Designing a minibinder against a Myxococcales DUF4442 protein

The target, a DUF4442 domain-containing protein from a Myxococcales bacterium (possibly one domain of it): MSLVRDLMTGEGLVSRLLPGKQSGLALAMKAFGLFGVPMLGWIRPEVVELDDERCRLRIRFRRRTRNHVGSMYFGVLCAGADLASGLLAVRHAAKVNERIGLIFKDVHGDFRQKVMGHCFFECRDGAAIAEGVRQADWTGERVNVPTRILVWAEGGSPDQPAAVFQLTLSLKDQSTSKAPR

The starting design, a 71-residue minibinder: MTEEEMKKQMQKMLIKLIKMVKKIDNNDDDDDNDDDEKKQAKKQFKIIEKLVELFKKGDFEKLEKILKKNQ

Structure prediction before any mutation:
């Protein structure tokens, strides 16, 4: 998915041909859902902001994202958190070594309040992720990077999150991997 | 065809892809009955990816052929 990597960095030929930054991020998300992770195509996350330091996403509160009692399904919360940290990893890998892939080693979720509206996710660990990518590139070894994702409903703020996730990214140059993900 | 003309044609294809993606997203449904629209969007993504690859390689003859075929 070299086109997706181009769009995620904003530095390639395709990104320079696009009329605006948000058009590129929207295309990248759609391509990711079409070619990579079909579940993300179903829940339709929107990139609110993506730079080298942070990723903020929004997932709309709608029938496909709700559980049977009418709150945001916890699986959707997990998927959004996963994506918020994962997009930072994809962005930094694309700049350094596109062969670096990611998996998630572990996840911990602290669910503080029900989410009853459109939902935001934010990971601000871009610097730690960038360092992990550089280490995986230089050494060829697997590098684990703890990340923290804040989740809040529209009208709230990241300072009073409805949920907090801790996810450990596991980064490795796939050219040195025995078993692709 | 010049390098700038090729870039403009690639830009037109990107704008078309943006419209295709918006159509899929604006389909207000919770079901899977937009498979044809998704299939067309996938094809357009793959064509653009190939064009970018050819542009980077400098294979402008093949790039121009693909652009002409997909007008």
């Amino acid at each position: 998915m070299s086109l997706v990597r181009d769009l995620m960095t904003g530095e390639g030929l395709v990104s320079r041909l696009l009329p605006g930054k948000q058009s590129g991020l929207a295309l990248a998300m759609k391509a990711f859902g079409l070619f990579g992770v079909p579940m993300l195509g179903w829940i339709r996350p929107e990139v609110v902001e993506l730079d080298d330091e942070r990723c903020r996403l929004r997932i709309r509160f709608r029938r496909r994202t709700r559980n049977h009692v009418g709150s945001m399904y916890f699986g959707v919360l997990c998927a959004g958190a996963d994506l918020a940290s994962g997009l930072l990893a994809v962005r930094h890998a694309a700049k350094v070594n596109e062969r670096i892939g990611l998996i998630f080693k572990d996840v911990h979720g602290d669910f503080r309040q029900k989410v009853m509206g459109h939902c935001f996710f934010e990971c601000r660990d871009g610097a730690a992720i960038a360092e992990g990518v550089r280490q995986a590139d230089w050494t060829g070894e697997r590098v684990n990077v703890p990340t923290r994702i804040l989740v809040w409903a529209e009208g709230g703020s990241p300072d009073q999150p409805a949920a907090v996730f801790q996810l450990t990214l596991s980064l490795k140059d796939q050219s040195t991997s025995k078993a692709p993900r | 065809m010049t390098e700038e003309e090729m870039k403009k044609q690639m830009q037109k294809m990107l704008i078309k892809l943006i419209k295709m993606v918006k159509k899929i997203d604006n389909n207000d449904d919770d079901d899977d009955n937009d498979d044809d629209e998704k299939k067309q969007a996938k094809k357009q993504f793959k064509i653009i990816e190939k064009l970018v690859e050819l542009f980077k390689k400098g294979d402008f003859e093949k790039l121009e052929k693909i652009l002409k075929k997909n007008q």

The target site is largely helical, with a hydrophobic surface that includes Leu3, Leu13, Val14, Leu17, Leu27, Ala31, Leu34 and Phe35. It also takes in Met1 and Ser2 at the start of the chain and the charged Lys30, Arg44, Arg62, Arg64 and Glu98. The binder meets it with two helices. Every structure and outcome here is computed by a predictive model, and none is measured in an experiment. Each trial mutates the running best, initially the starting design, and is compared with it.

Trial 1. What does Ala41→Ser do in the binder's second helix?

Result: The calculation rates it about level, and it is not kept. Either residue only grazes target Leu34, so the added hydroxyl probably has little to act on. Elsewhere, hydrogen bonds involving backbone appear with target Arg44 and Arg62, and one to target Leu3 is lost.

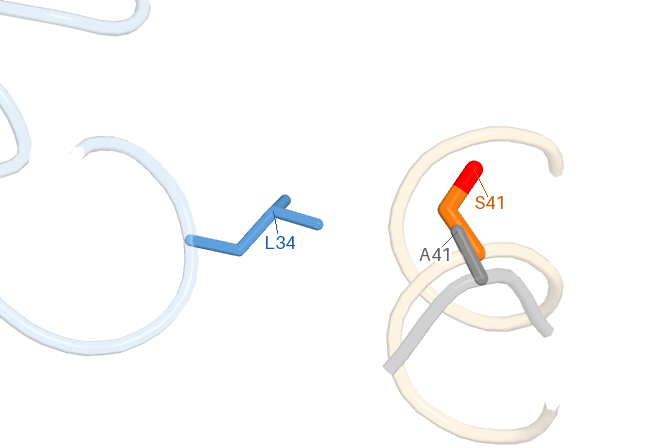
Ala41→Ser beside target Leu34, with the old side chain gray, the new one orange and the target's residues blue. Here and below, any dashes link polar atoms that lie close in one sampled model; the discussion ignores those that don't recur across predictions.

Trial 2. How does Leu14→Tyr + Asp30→Leu fare in the first helix?

Result: The pair is disfavored by the calculation, and the variant cannot be placed reliably. Binder Leu14 had nestled among target Val14, Leu17 and Leu18, while binder Asp30 formed a salt bridge with target Arg63. Tyrosine may crowd the first spot, and leucine cannot pair with a charge, but either could be responsible.

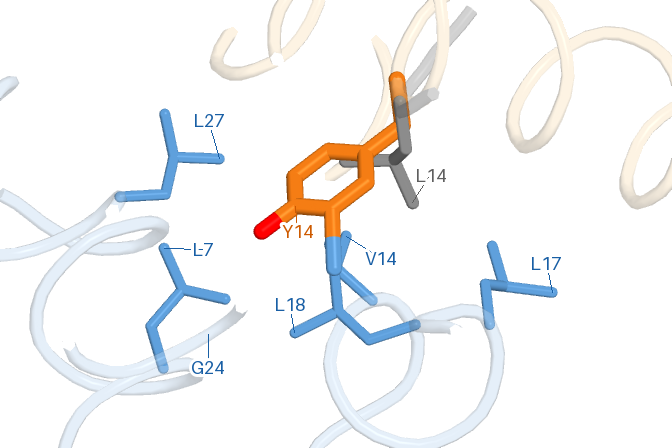
Leu14→Tyr among target residues including Val14, Leu17 and Leu18.

Trial 3. What comes of Glu49→Asp in the second helix?

Result: It is favored by the calculation and becomes the running best. Aspartate keeps the hydrogen bonds to the backbone of target Ser2 and Leu3, gives up a further one to Ser2, and now lies against target Met1. Binder Lys7 also reaches target Leu13. Backbone NH groups at the start of a helix are good partners for a carboxylate, and the shorter side chain may hold it there more neatly.

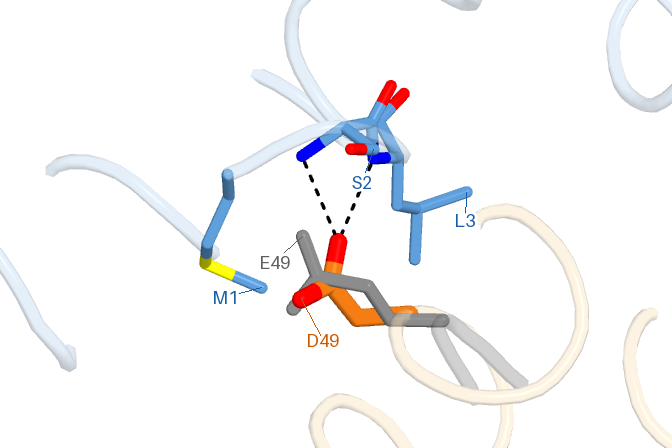
Glu49→Asp with target Met1, Ser2 and Leu3.

Trial 4. What about Asp25→Asn + Asp31→Gly, in the first helix and the loop after it?

Result: The calculation favors the pair, and both mutations join the running best. Binder Asp25 had a salt bridge with target Lys30. Asparagine instead hydrogen-bonds to both Lys30 and target Arg44 and rests against the arginine, although binder Asp28 loses its bridge to Arg44. Position 31 has no lasting contact with the target either way. The amide may fit better, or glycine may ease the turn; the trial cannot separate them.

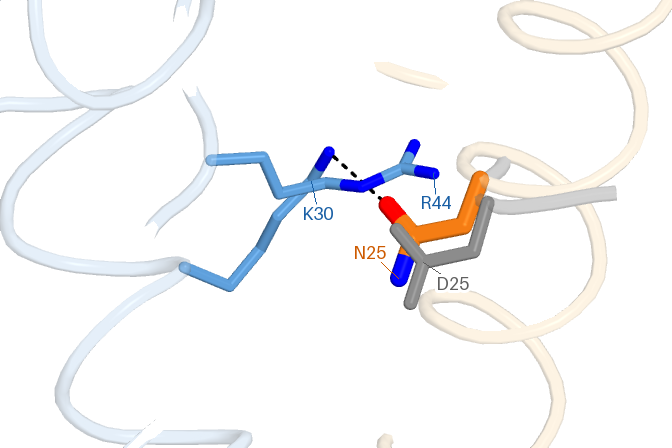
Asp25→Asn with target Lys30 and Arg44.

Trial 5. How does the design respond to Ile18→Arg + Asp49→Asn, one in each helix?

Result: This variant is strongly disfavored by the calculation. The binder sits differently, and neither new residue stays in touch with the target. Binder Ile18 had covered target Leu27, an unpromising partner for charged arginine, and asparagine removes the charge that faced the backbone of target Ser2 and Leu3. Both plausibly contribute.

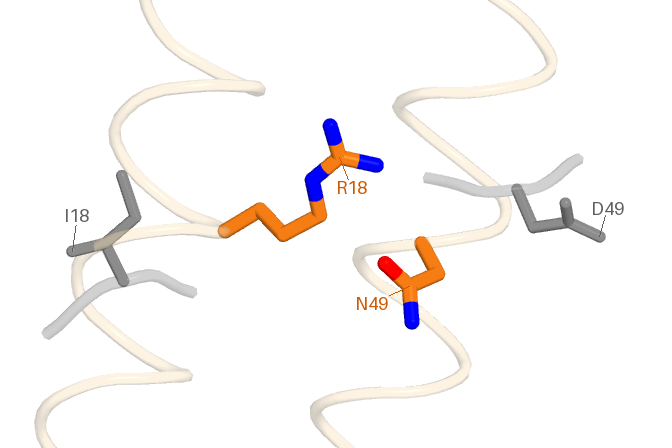
Ile18→Arg + Asp49→Asn, with the old binder laid onto the new pose and no target residue near enough to draw.

Trial 6. What happens with Asp49→Thr in the second helix?

Result: The calculation strongly disfavors it. The model no longer settles on a dependable arrangement. Threonine is neutral and branches close to the backbone, so it probably cannot reproduce aspartate's hydrogen bonds to target Ser2 and Leu3. With only one residue changed, this points to position 49 as an anchor.

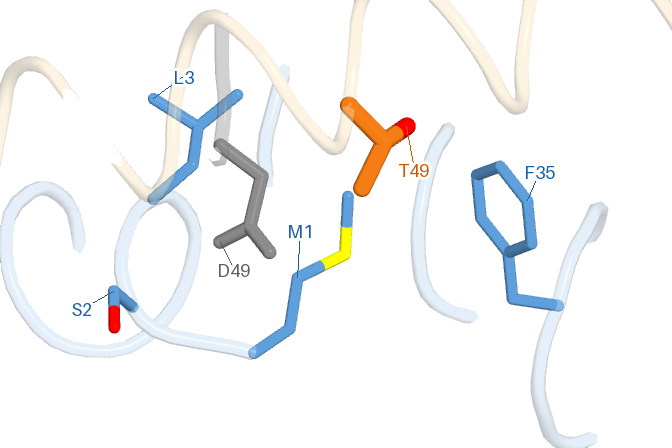
Asp49→Thr near target Met1, Ser2, Leu3 and Phe35, with the variant laid onto the earlier design's pose.

Trial 7. How does Asp29→Glu fare near the end of the first helix?

Result: It is disfavored by the calculation. In the running best, binder Asp29 forms salt bridges with target Arg44 and Arg62, whereas glutamate here only brushes target Arg64. Hydrophobic contacts shift as well, with binder Leu14 leaving target Leu18 and binder Val21 leaving target Leu27. The charge is unchanged, which suggests that length matters.

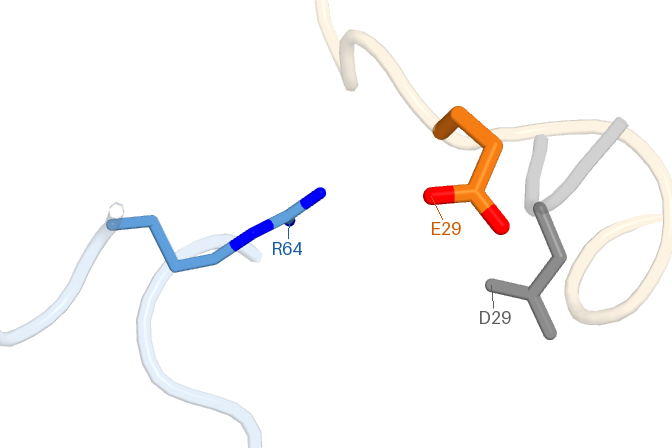
Asp29→Glu near target Arg64, with the old binder laid onto the new pose.

Trial 8. What does Phe45→Ile do in the second helix?

Result: The calculation disfavors this mutation. The phenylalanine ring spans target Met1, Leu3, Leu27, Lys30, Ala31, Leu34 and Phe35, while isoleucine reaches only Ala31 and Phe35. Binder Ile18 and Val21 also come away from Leu27. Being hydrophobic is apparently not enough to fill this broad hollow.

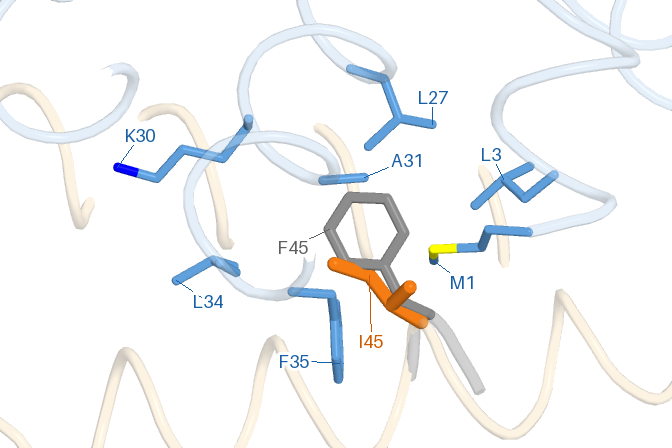
Phe45→Ile amid target Met1, Leu3, Leu27, Lys30, Ala31, Leu34 and Phe35.

Trial 9. What follows from Val52→Ile, further along the second helix?

Result: The mutation is disfavored by the calculation. Valine touches target Ser2, and isoleucine extends to target Leu3 and Val14 too, while binder Asn25 loses its hydrogen bond to target Arg44. The added contact brings no benefit, and the reason is not evident.

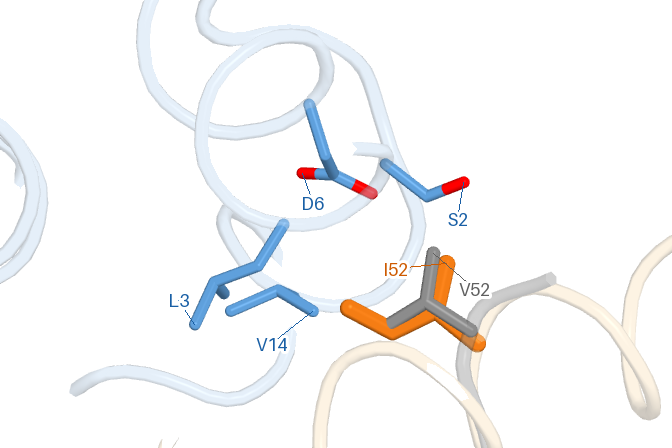
Val52→Ile with target Ser2, Leu3, Asp6 and Val14.

Trial 10. What is the effect of Gln11→Trp + Asp29→Ser in the first helix?

Result: Together they are strongly disfavored by the calculation, and the binder's placement becomes uncertain. Binder Gln11 had lain against target Leu17 and hydrogen-bonded to its backbone, a role for which tryptophan may be too bulky. Serine also removes the charge that paired with target Arg44 and Arg62, so the cause may be shared.

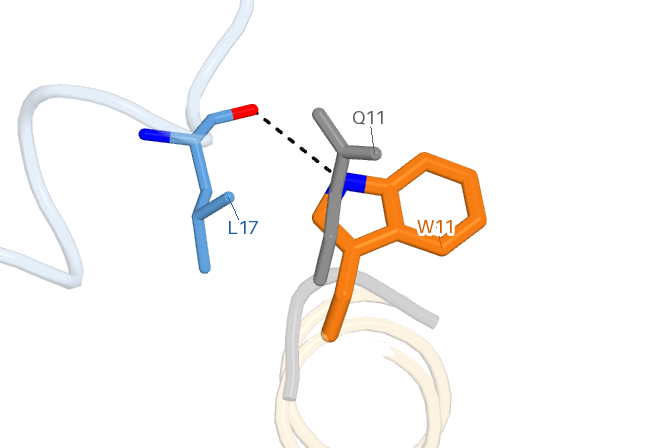
Gln11→Trp beside target Leu17.

Trial 11. And Gln11→Ile, in the same helix?

Result: The calculation strongly disfavors it, again yielding no trustworthy model of the complex. Isoleucine might seem a natural neighbor for target Leu17, but its side chain cannot hydrogen-bond to that residue's backbone. Glutamine's long reach and amide tip probably help hold this end of the binder in place.

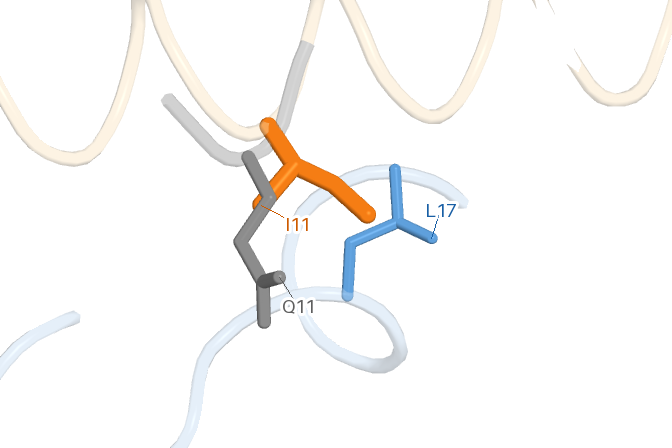
Gln11→Ile beside target Leu17.

Trial 12. How does Val52→Met fare in the second helix?

Result: The calculation sees little difference, so valine stays. Methionine reaches past target Ser2 to Leu3, Asp6 and Val14. The hydrogen bond from binder Asn25 to target Arg44 disappears, as with isoleucine, so that loss cannot explain their different outcomes. A flexible chain may accommodate extra bulk here more easily than a branched one.

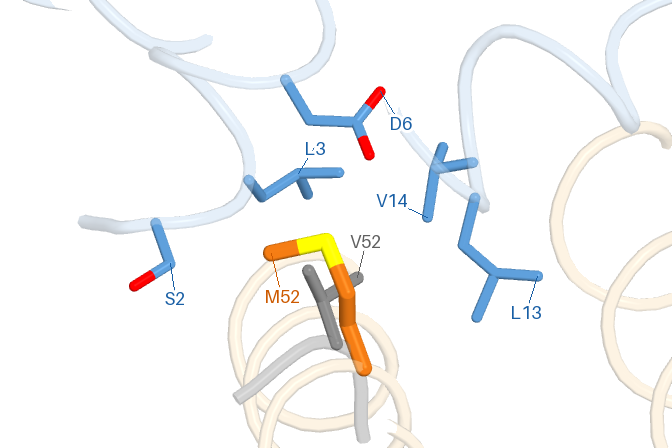
Val52→Met with target Ser2, Leu3, Asp6, Leu13 and Val14.

Trial 13. What comes of Asp29→Glu + Lys46→Glu, one in each helix?

Result: The combination is disfavored by the calculation. This time glutamate at 29 keeps the salt bridges to target Arg44 and Arg62, so it can reach them. However, binder Val21 again leaves target Leu27, and binder Asn25 loses its hydrogen bond to target Lys30. At 46, lysine had leaned on target Phe35, and glutamate does not. Either the shifted first helix or that lost contact could matter.

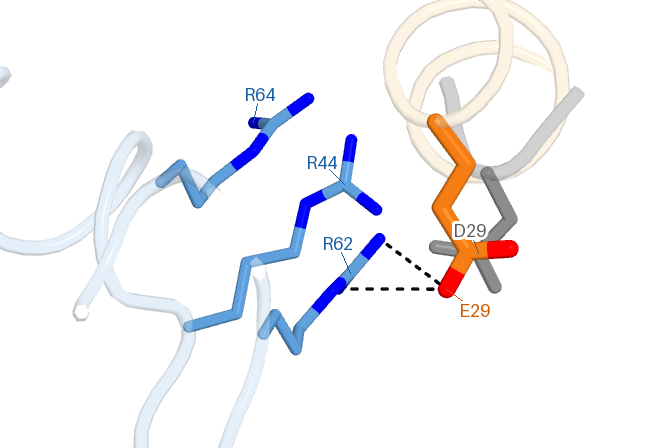
Asp29→Glu with target Arg44, Arg62 and Arg64.

Trial 14. What happens with Lys42→Ser + Phe45→Trp in the second helix?

Result: The calculation strongly disfavors the pair and offers no convincing placement. Binder Lys42 had lain across target Leu34 and Phe35, presumably using the hydrocarbon stretch that serine lacks. Tryptophan may also overfill the hollow occupied by binder Phe45, though neither mutation is tested alone.

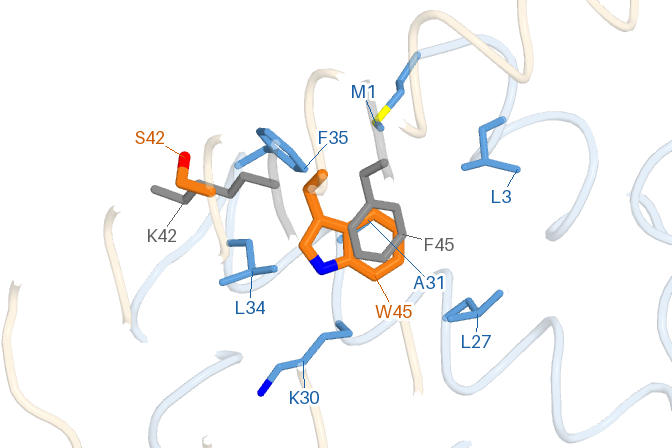
Lys42→Ser + Phe45→Trp near target residues including Leu3, Leu27, Leu34 and Phe35, with the variant laid onto the earlier design's pose.

Trial 15. What about Lys46→Leu + Phe55→His, also in the second helix?

Result: The pair is strongly favored by the calculation, and both mutations enter the running best. Each position keeps its partner, 46 meeting target Phe35 and 55 meeting target Leu13. Leucine plausibly suits an aromatic face better than charged lysine, while histidine retains a flat, more polar ring. Farther off, binder Asp28 gains salt bridges to target Arg44 and Arg64, and a few other contacts lapse. Neither mutation can be credited alone.

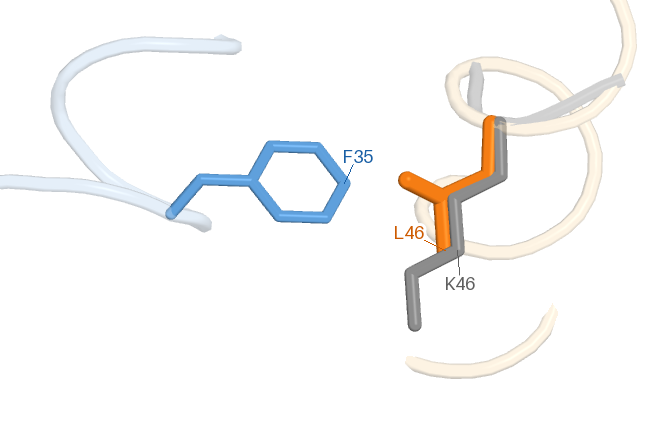
Lys46→Leu beside target Phe35.

Trial 16. How does Asp29→Gln + Leu46→Gln, one in each helix, compare?

Result: It is strongly disfavored by the calculation. At 29, the salt bridges to target Arg44 and Arg62 give way to a backbone hydrogen bond with target Arg64. At 46, contact with target Phe35 vanishes. Binder Asn25 also loses its hold on target Lys30 and Arg44. A neutral amide seems a poor substitute for the charge, the hydrophobic group, or both.

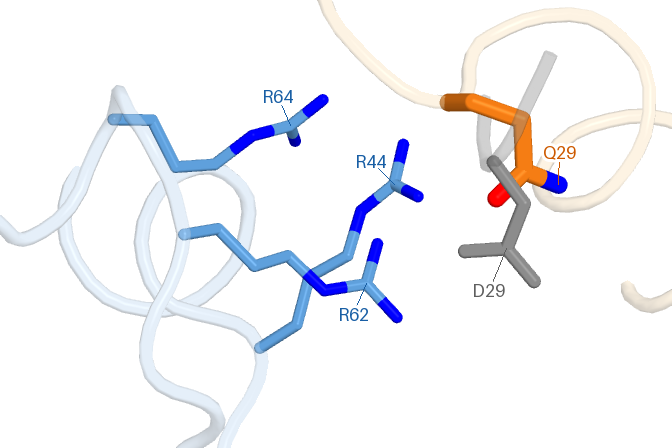
Asp29→Gln with target Arg44, Arg62 and Arg64.

Trial 17. What does Lys56→Arg do in the second helix?

Result: The calculation strongly disfavors the swap. Both residues form a salt bridge with target Glu98, and the only contact lost is between binder Val21 and target Leu27, far from the mutation. The contacts do not account for so large an effect.

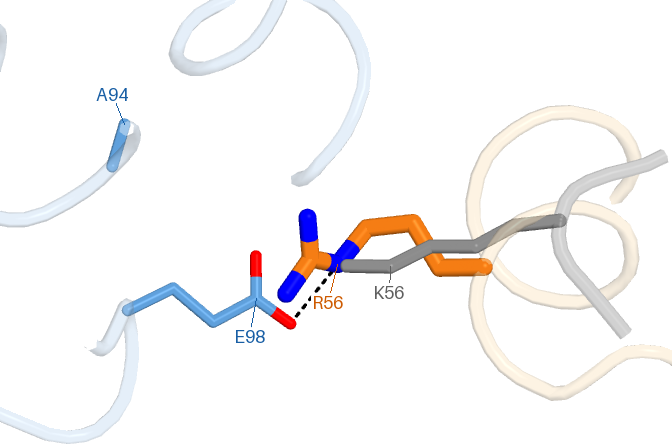
Lys56→Arg with target Ala94 and Glu98.

Trial 18. What is the effect of Val21→Gln + Leu46→Val, one in each helix?

Result: This pair is strongly disfavored by the calculation. Glutamine at 21 stays against target Lys30 but gives up target Leu27, and binder Asp28 loses its bridge to target Arg64. Valine at 46 still touches target Phe35, though it is smaller than leucine and less suited to a helix. Poorer hydrophobic coverage at either position is a plausible cause.

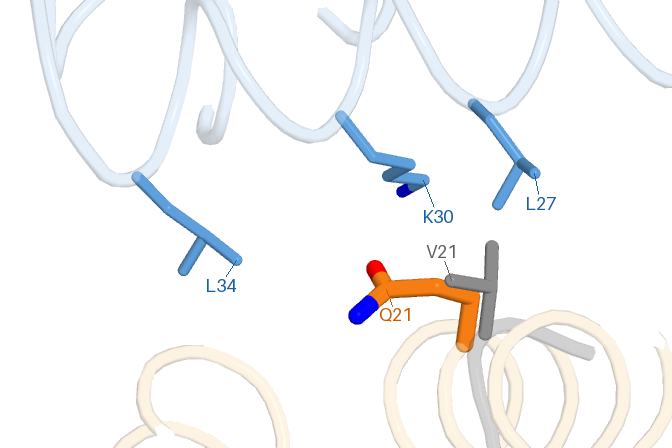
Val21→Gln with target Leu27, Lys30 and Leu34.

The overall best is the design from trial 15, carrying Asp25→Asn + Asp31→Gly + Lys46→Leu + Glu49→Asp + Phe55→His. The calculation strongly favors it over the start and models its interface with confidence.

Its sequence: MTEEEMKKQMQKMLIKLIKMVKKINNNDDDGDNDDDEKKQAKKQFLIIDKLVELHKKGDFEKLEKILKKNQ

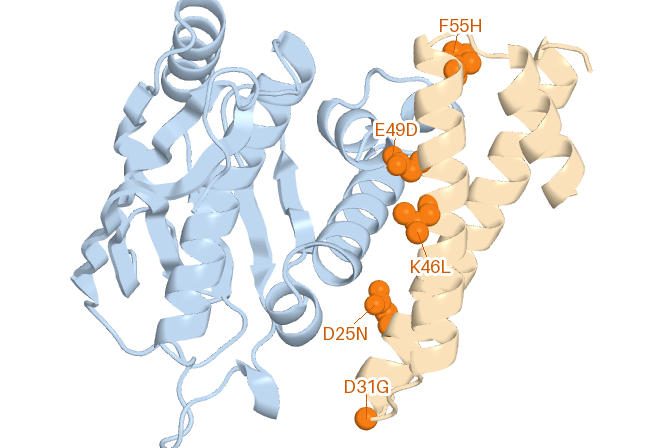
The whole final complex, with the target pale blue, the binder pale orange and the side chains that differ from the start as orange spheres.

What does this target want from a binder? The predictions favor a hydrophobic center built around binder Phe45, whose ring spreads from target Leu3 to Phe35. The preferred design surrounds it with aliphatic side chains: binder Leu14 against target Val14, Leu17 and Leu18, binder Leu17, Ile18 and Val21 against target Leu27, and binder Leu46 against target Phe35.

Around that center, the predictions favor specific polar groups. The clearest are binder Asp49, facing the backbone of target Ser2 and Leu3, and binder Gln11, facing the backbone of target Leu17. Binder Asp28 and Asp29 pair with the target's arginine cluster, and binder Lys56 with target Glu98. Asn25, Gly31, Leu46 and His55 in the binder are supported only as members of pairs.

The predictions argue against removing the acid at binder position 49, replacing Gln11 with a hydrophobic residue, or shrinking Phe45. Enlarging Val52 adds contacts without predicted benefit. Even a matching charge is no safeguard: the calculation prefers aspartate to glutamate at 29 and 49, and lysine to arginine at 56.